Redesigning an Antibody Fv Against an Aliidiomarina N-Acetyltransferase

How does an antibody hold a surface that is mostly greasy but not entirely so? The site here, on an N-acetyltransferase from Aliidiomarina, gathers leucines, valines and phenylalanines from helices, strands and loops, and mixes in glutamines, a histidine, a tyrosine and a few acids. A binder has to cover the apolar part without stranding polar groups, including those of the target's own backbone. Every structure and every outcome below is computed, not measured, so all conclusions about binding are predictions.

Target sequence: MPVHFRSLTCHDIDALIAIENACFVTDHLGRRSFRRLLQSPSAHLVGLQHQKTHALCAYALMLTRRNSAWWRLYSLAVDPKQQGQGLARILLQHCLQQAQKAAAQGMRLEVNVSNHSALALYYSCGFEVVDLLPQYYSDGADGFRMQLSFHP

Starting Fv, VH then VL: VH: QVQLVQSGAEVKKPGASVKVSCKASGYTSSALMISWVRQAPGQGIEWMGWILLQFGITNYAQKVQGRVTMTTDRSTSTAYMDLRSLRSDDTAVYYCARFLKFSTSRSSYKDYEDVWGQGTTVTVSS VL: DVVMTQSPLSLPVTLGQPASISCRSSQSLLAFQGDSRLNWFQQRPGQSPRRLIYKASNLDSGVPDRFSGSGSGTDFTLKISRVEAEDVGFYYCMQYKTMPFTFGGGTKVEIK

The predicted pose of the binder on its target:
């Protein structure tokens, strides 16, 4: 499937909301949050765009902090209509390359302990479970904290 | 240094259940990820899943999902593997082992020691 | 599931001679950092498995340096430079990149 990476802008908010609403039942980002994140130097929104249709197929949101060398993968979502084509892996690998080029120590993320497909993806990329986060999600579900260190 | 000690051999009939224990000692406050594997007589090794000892969070191999339950007793630092609806092809030596890292601590070395229980022979025969 | 194929299945060897065991995976075992997520295990008769090699080429603590691992991605080799009597047993490769984690079928090393 021919796709390319691009940085997202406020013109992409409708598409971001569509993906977010299709992928998540709870804890999903709203329009106001995306507008704020797109203006923030501590937020990195990267999309996968279909080369022919220009449709946004997937997006990732990474967060940084001045007092941390760790990048945080906050969201990674693929349009359900585009799932099963390895797009999440492609986008995740790009995000890891961005963090590595920025001289980050590594990438961290949180994932619902029952999200087996996400766990499998992160493990296969080299992430390790480093903590359990009891009742981390708004519905009371537990999360794992996972990380991938560039400098073991 | 982590040590894993398993319960003794079991003989069961088809349709019964077996519960194998794995007592961990020598680990720190970090959560300990225990894998369960089995080895049928004269055959290779099959991974069944893992459990986080301190938290009871599990991941099962799809092949055994629905028949296996892994649990913990934090007060005794013991992991359990309960396999239900036993068949003759469940006859195997069952091992608990640590060969995957789960740690929140940082140290100057990144290697972690491979640790295996002594194995528990489960025989299923009519 | 990732299929792990070992060869040979049986490896009779003369004491003091080299031994070599091949392992192939149906999918790449490379992680993002470039390391291959492959372990080698030894199982002596009547004993639990013991890890010899992690990340395809790193020798575990306490393992004699006559053991070595090589390869990357899909093709891997375990070598014993000079086989000793205590090296008799089964040898298994295992991938730990993709769940379910899977083992090769094993190689029986014996002294002829």
């Amino acid at each position: 499937m021919p796709v390319h990476f691009r940085s997202l802008t406020c013109h992409d908010i409708d598409a971001l909301i569509a993906i977010e609403n299709a992928c998540f039942v709870t804890d999903h980002l709203g329009r106001r949050s995306f507008r704020r994140l797109l203006q923030s130097p501590s937020a990195h929104l990267v999309g996968l765009q279909h080369q022919k249709t220009h449709a946004l197929c997937a997006y990732a949101l990474m967060l940084t902090r001045r007092n941390s060398a760790w990048w945080r993968l906050y969201s990674l979502a693929v349009d359900p209509k585009q799932q099963g084509q390895g797009l999440a892996r492609i986008l995740l690998q790009h995000c890891l390359q961005q963090a590595q080029k920025a001289a980050a120590q590594g990438m961290r993320l949180e994932v619902n302990v029952s999200n087996h497909s996400a766990l499998a993806l992160y493990y296969s990329c080299g992430f390790e479970v480093v903590d359990l986060l009891p009742q981390y999600y708004s519905d009371g579900a537990d999360g794992f904290r996972m990380q991938l260190s560039f400098h073991p | 240094q982590v040590q894993l000690v398993q319960s003794g051999a079991e003989v069961k009939k088809p349709g019964a259940s077996v519960k194998v224990s794995c007592k961990a000692s020598g680990y720190t406050s970090s959560a300990l990820m225990i894998s369960w594997v089995r080895q049928a007589p004269g055959q290779g090794i099959e991974w069944m899943g893992w459990i986080l000892l301190q938290f009871g969070i599990t991941n099962y191999a799809q092949k055994v999902q629905g028949r296996v339950t892994m649990t913990t007793d934090r007060s005794t630092s013991t992991a359990y593997m309960d396999l239900r609806s036993l068949r003759s092809d469940d006859t195997a030596v069952y091992y608990c082992a640590r060969f995957l890292k789960f740690s929140t601590s940082r140290s100057s070395y990144k290697d972690y020691e491979d640790v295996w229980g002594q194995g528990t022979t489960v025989t299923v025969s009519s | 599931d990732v299929v792990m194929t070992q060869s040979p299945l049986s490896l009779p060897v003369t004491l003091g001679q080299p031994a070599s065991i091949s392992c192939r995976s149906s999918q790449s075992l490379l992680a993002f950092q470039g390391d291959s997520r492959l372990n080698w295990f030894q199982q002596r008769p009547g004993q639990s498995p013991r890890r010899l090699i992690y990340k395809a080429s790193n020798l575990d603590s306490g393992v004699p340096d006559r053991f070595s691992g090589s390869g990357s991605g899909t093709d891997f080799t375990l070598k014993i430079s000079r086989v000793e009597a205590e090296d008799v047993g089964f040898y298994y490769c295992m991938q730990y990149k993709t769940m379910p984690f899977t083992f090769g079928g094993g190689t029986k090393v014996e002294i002829k």

Residues are numbered sequentially along each chain. In the starting model, VH Trp50, Leu52 and Phe55 lie against target Phe144 or Leu132, VH Ile57 reaches Val113 and Leu132, and VH Phe102 meets Val129. On the other side, VL Phe32 sits among Leu96, Gln97, Gln100, Leu148 and Phe150 of the target, while VL Phe101 covers Tyr123. Each trial below changes the best design so far and is judged against it.

Trial 1. The substitutions are VH L52V/VL Q33F. VH Leu52, in CDR-H2, rests on target Phe144; VL Gln33, in CDR-L1, rests on Leu148. The modelled interface deteriorates sharply, and neither change is kept. The variant is not placed confidently on the target, so its new contacts cannot be read. One possible reason is that a bulky, apolar phenylalanine suits the VL position less well than a polar side chain, though the pair leaves the blame unassigned.

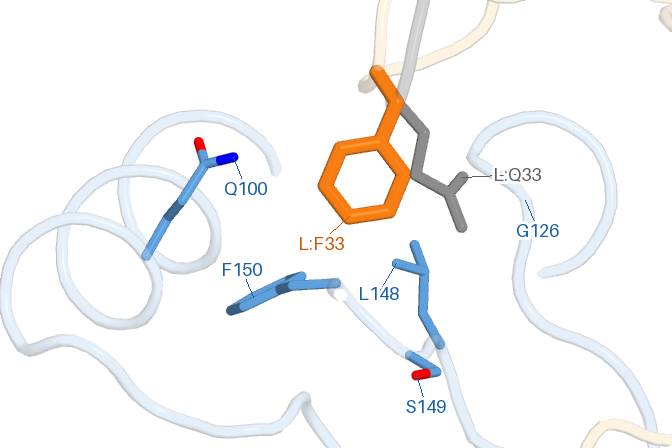
VL Q33F near target Gln100, Gly126, Leu148, Ser149 and Phe150, with the old side chain gray, the new one orange and the target's residues blue. Dashes in these pictures mark polar contacts in a single prediction; the discussion ignores those that don't recur across predictions.

Trial 2. VH W50V/VL M99W pairs a loss of bulk with a gain. VH Trp50, in CDR-H2, covers target Phe144, whereas VL Met99, in CDR-L3, has no steady contact. Again the modelled interface deteriorates by a wide margin, and the best design so far stands. No reliable placement emerges for either new residue. Valine offers Phe144 far less surface than tryptophan does, which may contribute, but the two effects cannot be separated.

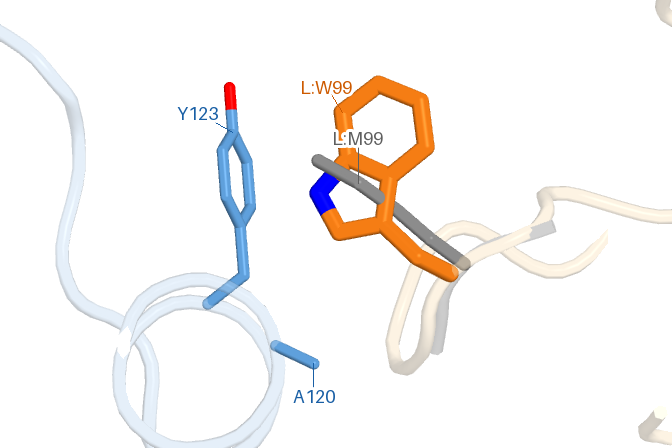
VL M99W near target Ala120 and Tyr123, with the variant laid onto the earlier design's pose.

Trial 3. A single substitution, VH S103V, falls in CDR-H3, where Ser103 only grazes target Val129 and Val130. The modelled interface improves, and Val103 is carried forward. The new side chain still makes only light contact, now with Val129 alone, so the contacts do not account for the gain. An apolar residue beside a valine is at least a sensible match.

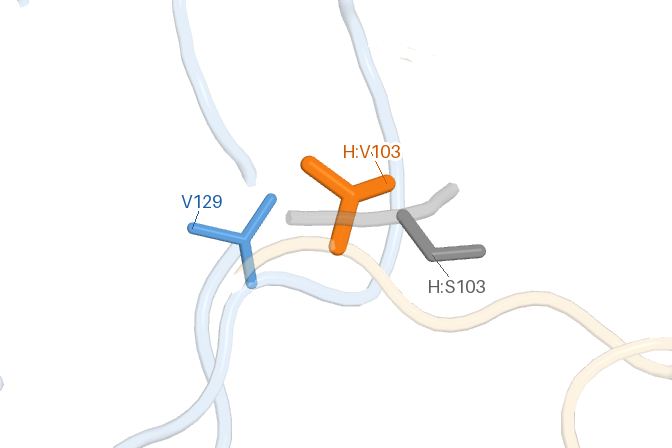
VH S103V near target Val129, with the old binder laid onto the new pose.

Trial 4. Two VL aromatics are replaced in F32L/F101M. Phe32, in CDR-L1, nestles among target Leu96, Gln97, Gln100, Leu148 and Phe150, and its backbone hydrogen-bonds with that of Cys125. Phe101, in CDR-L3, lies against Tyr123. The result is a severe deterioration of the modelled interface, so both phenylalanines stay. The model gives no dependable position for the variant. Losing two aromatic rings from apolar and aromatic surroundings probably hurts, but the trial cannot say which loss matters more.

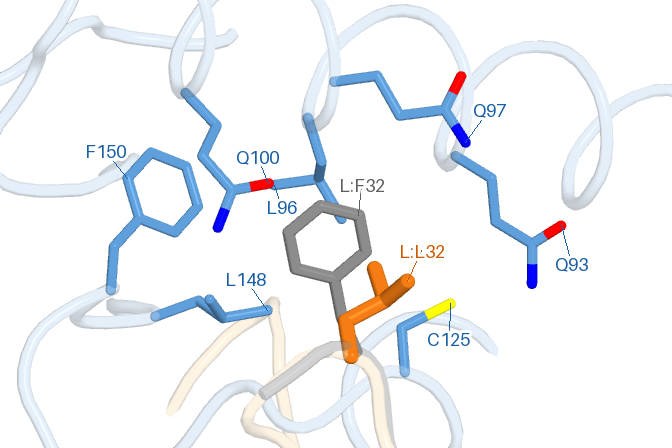
VL F32L near target Gln93, Leu96, Gln97, Gln100, Cys125, Leu148 and Phe150, with the variant laid onto the earlier design's pose.

Trial 5. VH I57H changes a CDR-H2 residue that sits against target Val113 and Phe144. With this one substitution the modelled interface deteriorates greatly, and Ile57 is retained. Where His57 would settle is unclear from the prediction. Histidine is more polar than isoleucine, a likely handicap beside two apolar side chains.

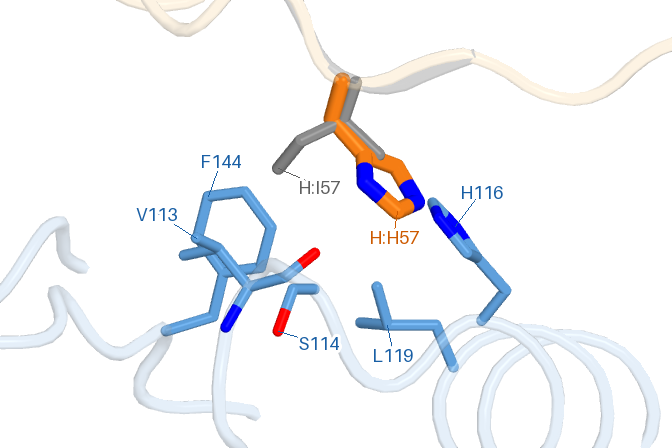
VH I57H near target Val113, Ser114, His116, Leu119 and Phe144, with the variant laid onto the earlier design's pose.

Trial 6. VL Q33R/Y96H returns to Gln33, still in contact with target Leu148, and adds Tyr96 of CDR-L3, which just brushes Tyr123. The modelled interface deteriorates heavily; both substitutions are dropped. With no trustworthy pose, the new contacts remain unknown. A long, charged arginine may be hard to accommodate near Leu148, although the change at Tyr96 could be equally responsible.

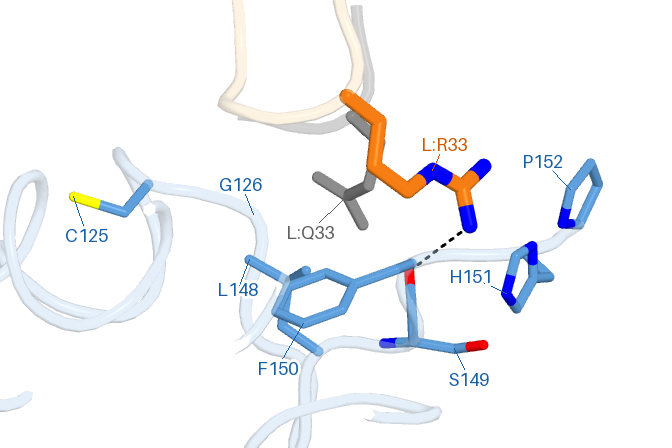
VL Q33R near target Cys125, Gly126, Leu148, Ser149, Phe150, His151 and Pro152.

Trial 7. The same VL position is tested again in Q33N/M99F. Gln33 touches target Leu148, and Met99 still lacks a steady partner. This time the modelled interface improves, and both residues enter the best design so far. Asn33 contacts Leu148 and Phe150, and its side chain hydrogen-bonds to the backbone of Ser149. Phe99 covers Ala120 and Tyr123. Nearby, VL Arg37 now lies against Tyr123 and its side chain hydrogen-bonds to the backbone of Phe127. A short polar group at one position and an aromatic one at the other plausibly suit their neighbors, but the gain belongs to the pair.

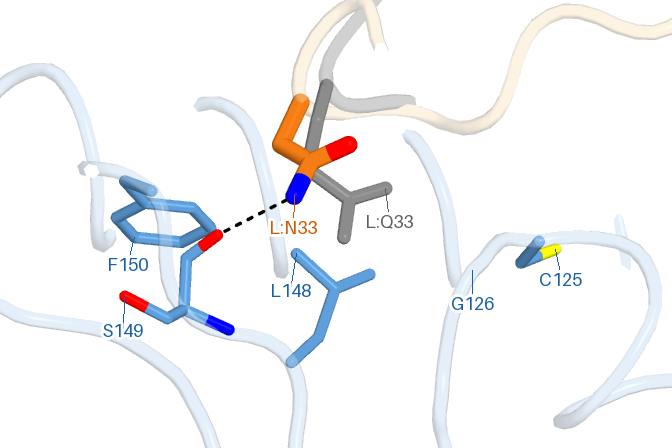
VL Q33N near target Cys125, Gly126, Leu148, Ser149 and Phe150.

Trial 8. VH L100F/F102W enlarges two side chains in CDR-H3. Leu100 makes slight contact with target Tyr123, and Phe102 lies on Val129 and Leu132. The modelled interface deteriorates drastically, leaving the best design so far unchanged. Neither new ring can be placed with confidence. Added bulk may be poorly tolerated in this loop, at one position or both.

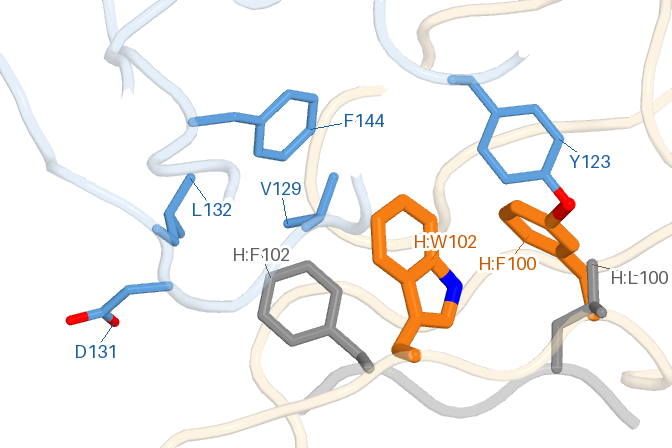
VH F102W and L100F near target Tyr123, Val129, Asp131, Leu132 and Phe144.

Trial 9. VH M33F acts in CDR-H1, where Met33 has no lasting contact with the target. The modelled interface improves, and the phenylalanine is kept. Phe33 now meets target Phe144, and VH Phe102 additionally reaches Val130. As the only change, M33F earns the credit, probably because its aromatic ring suits the phenylalanine it faces.

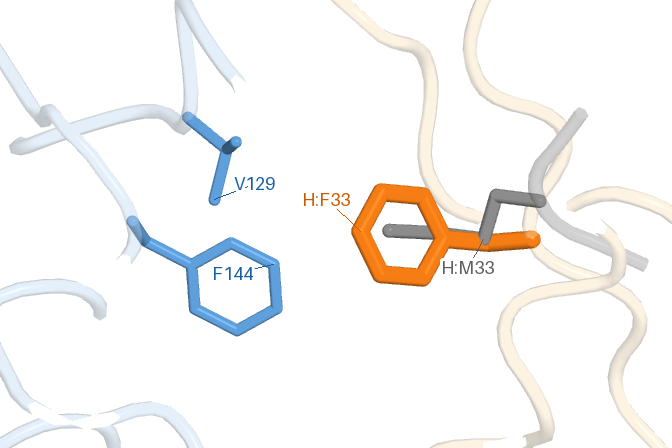
VH M33F near target Val129 and Phe144.

Trial 10. In CDR-H2, VH F55W/I57V swaps one aromatic for a larger one and trims a neighbor. Phe55 contacts target Leu132 and Pro134; Ile57 contacts Val113. Together they improve the modelled interface, and both are adopted. Trp55 spreads over Val113, Leu132, Leu133, Pro134 and Asp142, while Val57 holds on to Val113. The tryptophan's broader apolar surface is a reasonable explanation, though the trial does not isolate it.

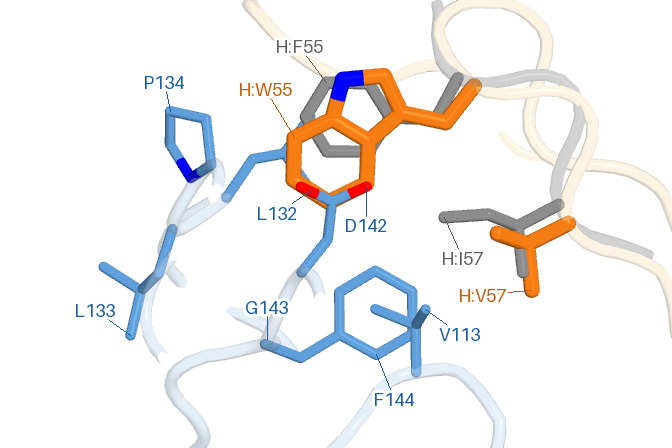
VH F55W and I57V near target Val113, Leu132, Leu133, Pro134, Asp142, Gly143 and Phe144.

Trial 11. VH T58Q/VL Y96F joins a CDR-H2 change to one in CDR-L3. Thr58 lightly touches target His116, and Tyr96 hydrogen-bonds to Tyr123 through its own backbone. A marked deterioration of the modelled interface follows, so neither substitution survives. Gln58 still only skims His116, and Phe96 has no steady contact. VH Val57 gains Phe144 and VH Thr104 gains Val130, but VH Trp50 loses Leu119, VH Val103 loses its backbone pairing with Val129, and VL Arg37 loses its bond to the Phe127 backbone. These scattered losses fit the outcome without revealing which substitution causes them.

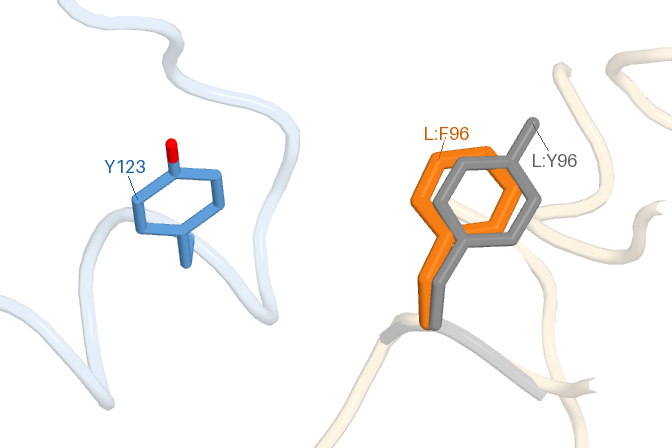
VL Y96F near target Tyr123.

Trial 12. VH Q54K places a positive charge in CDR-H2, where Gln54 lightly touches target Leu132. The modelled interface deteriorates strongly, and Gln54 remains. Lys54 finds no steady contact, and the adjacent Trp55 loses Val113. A charged side chain is likely a poor neighbor for apolar Leu132.

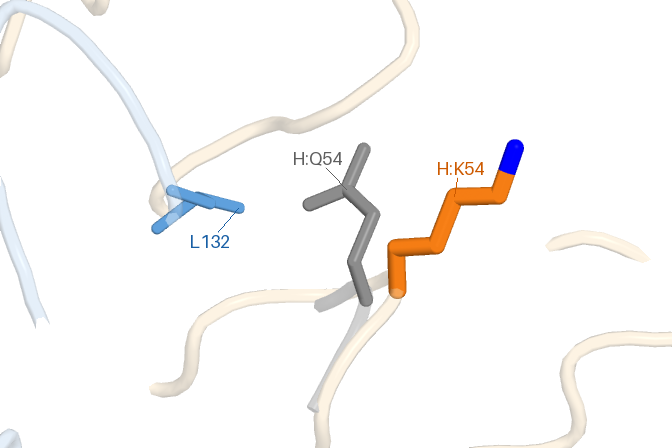
VH Q54K near target Leu132.

Trial 13. VH R106G/VL A31V combines a CDR-H3 residue that has no steady contact with a CDR-L1 residue that grazes target Ser124, Cys125 and Gly126. The modelled interface improves, and both changes are carried forward. Gly106 remains without a contact, while Val31 settles firmly against Cys125 and Gly126. The extra apolar surface of valine may help, but a contribution from Gly106 cannot be excluded.

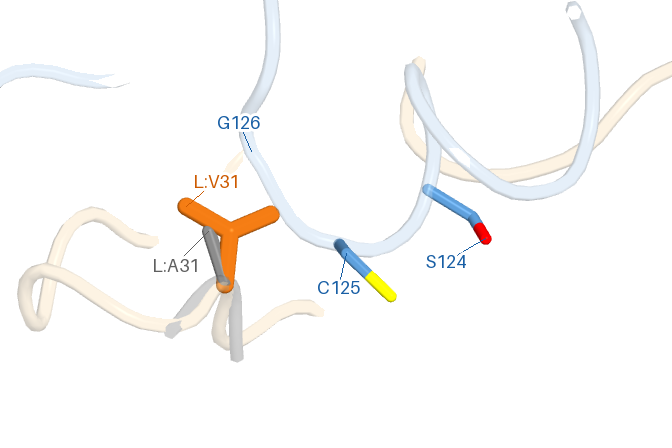
VL A31V near target Ser124, Cys125 and Gly126.

Trial 14. VH F102S removes the CDR-H3 aromatic that lies on target Val129. The modelled interface is essentially unchanged, so the best design so far keeps Phe102. Ser102 makes no steady contact, but neighboring VH Lys101 now lies against Glu128. Attraction between these opposite charges may offset the lost apolar contact.

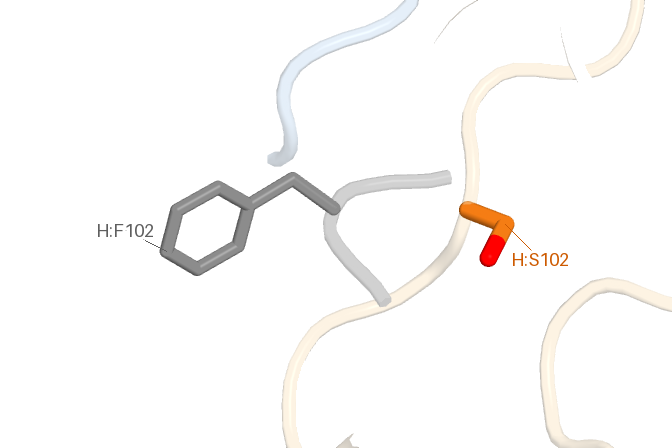
VH F102S, with the old binder laid onto the new pose and no target residue close enough to be drawn.

The best design overall is therefore the one from trial 13, whose modelled interface is far better than that of the starting Fv.

Final Fv, VH then VL: VH: QVQLVQSGAEVKKPGASVKVSCKASGYTSSALFISWVRQAPGQGIEWMGWILLQWGVTNYAQKVQGRVTMTTDRSTSTAYMDLRSLRSDDTAVYYCARFLKFVTSGSSYKDYEDVWGQGTTVTVSS VL: DVVMTQSPLSLPVTLGQPASISCRSSQSLLVFNGDSRLNWFQQRPGQSPRRLIYKASNLDSGVPDRFSGSGSGTDFTLKISRVEAEDVGFYYCMQYKTFPFTFGGGTKVEIK

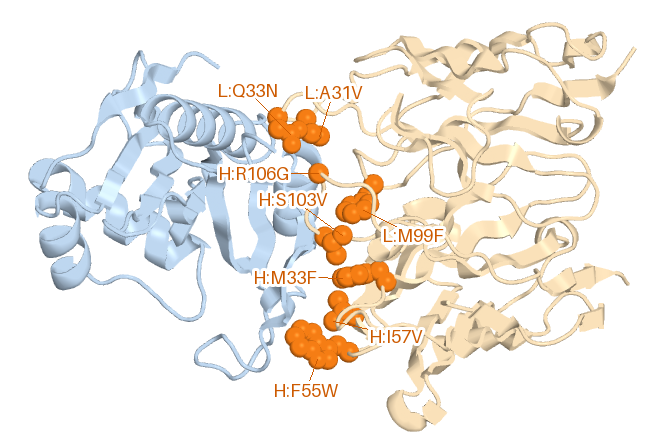
The whole final complex, with the target pale blue, the binder pale orange and the side chains that differ from the start shown as orange spheres.

What this target wants, as far as the predictions favor anything, is apolar and aromatic cover with a few well-placed polar contacts. In VH, an aromatic residue at position 33 is the clearest gain, facing target Phe144. Tryptophan at 55 with valine at 57 covers Val113 and the Leu132 to Pro134 stretch; histidine at 57 and lysine at 54 are best avoided. Trp50 and Leu52 seem worth keeping, though each was tested only alongside another change. Valine at 103 is favored, while Phe102 appears dispensable, since serine does about as well.

In VL, Phe32 and Phe101 fill apolar and aromatic surroundings and were weakened only as a pair, so their separate weights are unknown. Position 33 seems to want a short polar side chain: asparagine reaches the Ser149 backbone, whereas the trials with phenylalanine or arginine there fared badly. Phenylalanine at 99 and valine at 31 look favorable, again with partners. Arg37 deserves protection, because in the final model it forms a salt bridge with Glu128 and hydrogen-bonds to the backbone of Tyr123, Gly126 and Phe127. Tyr96 is also safer left alone, since both trials that changed it deteriorated, each with a second substitution present.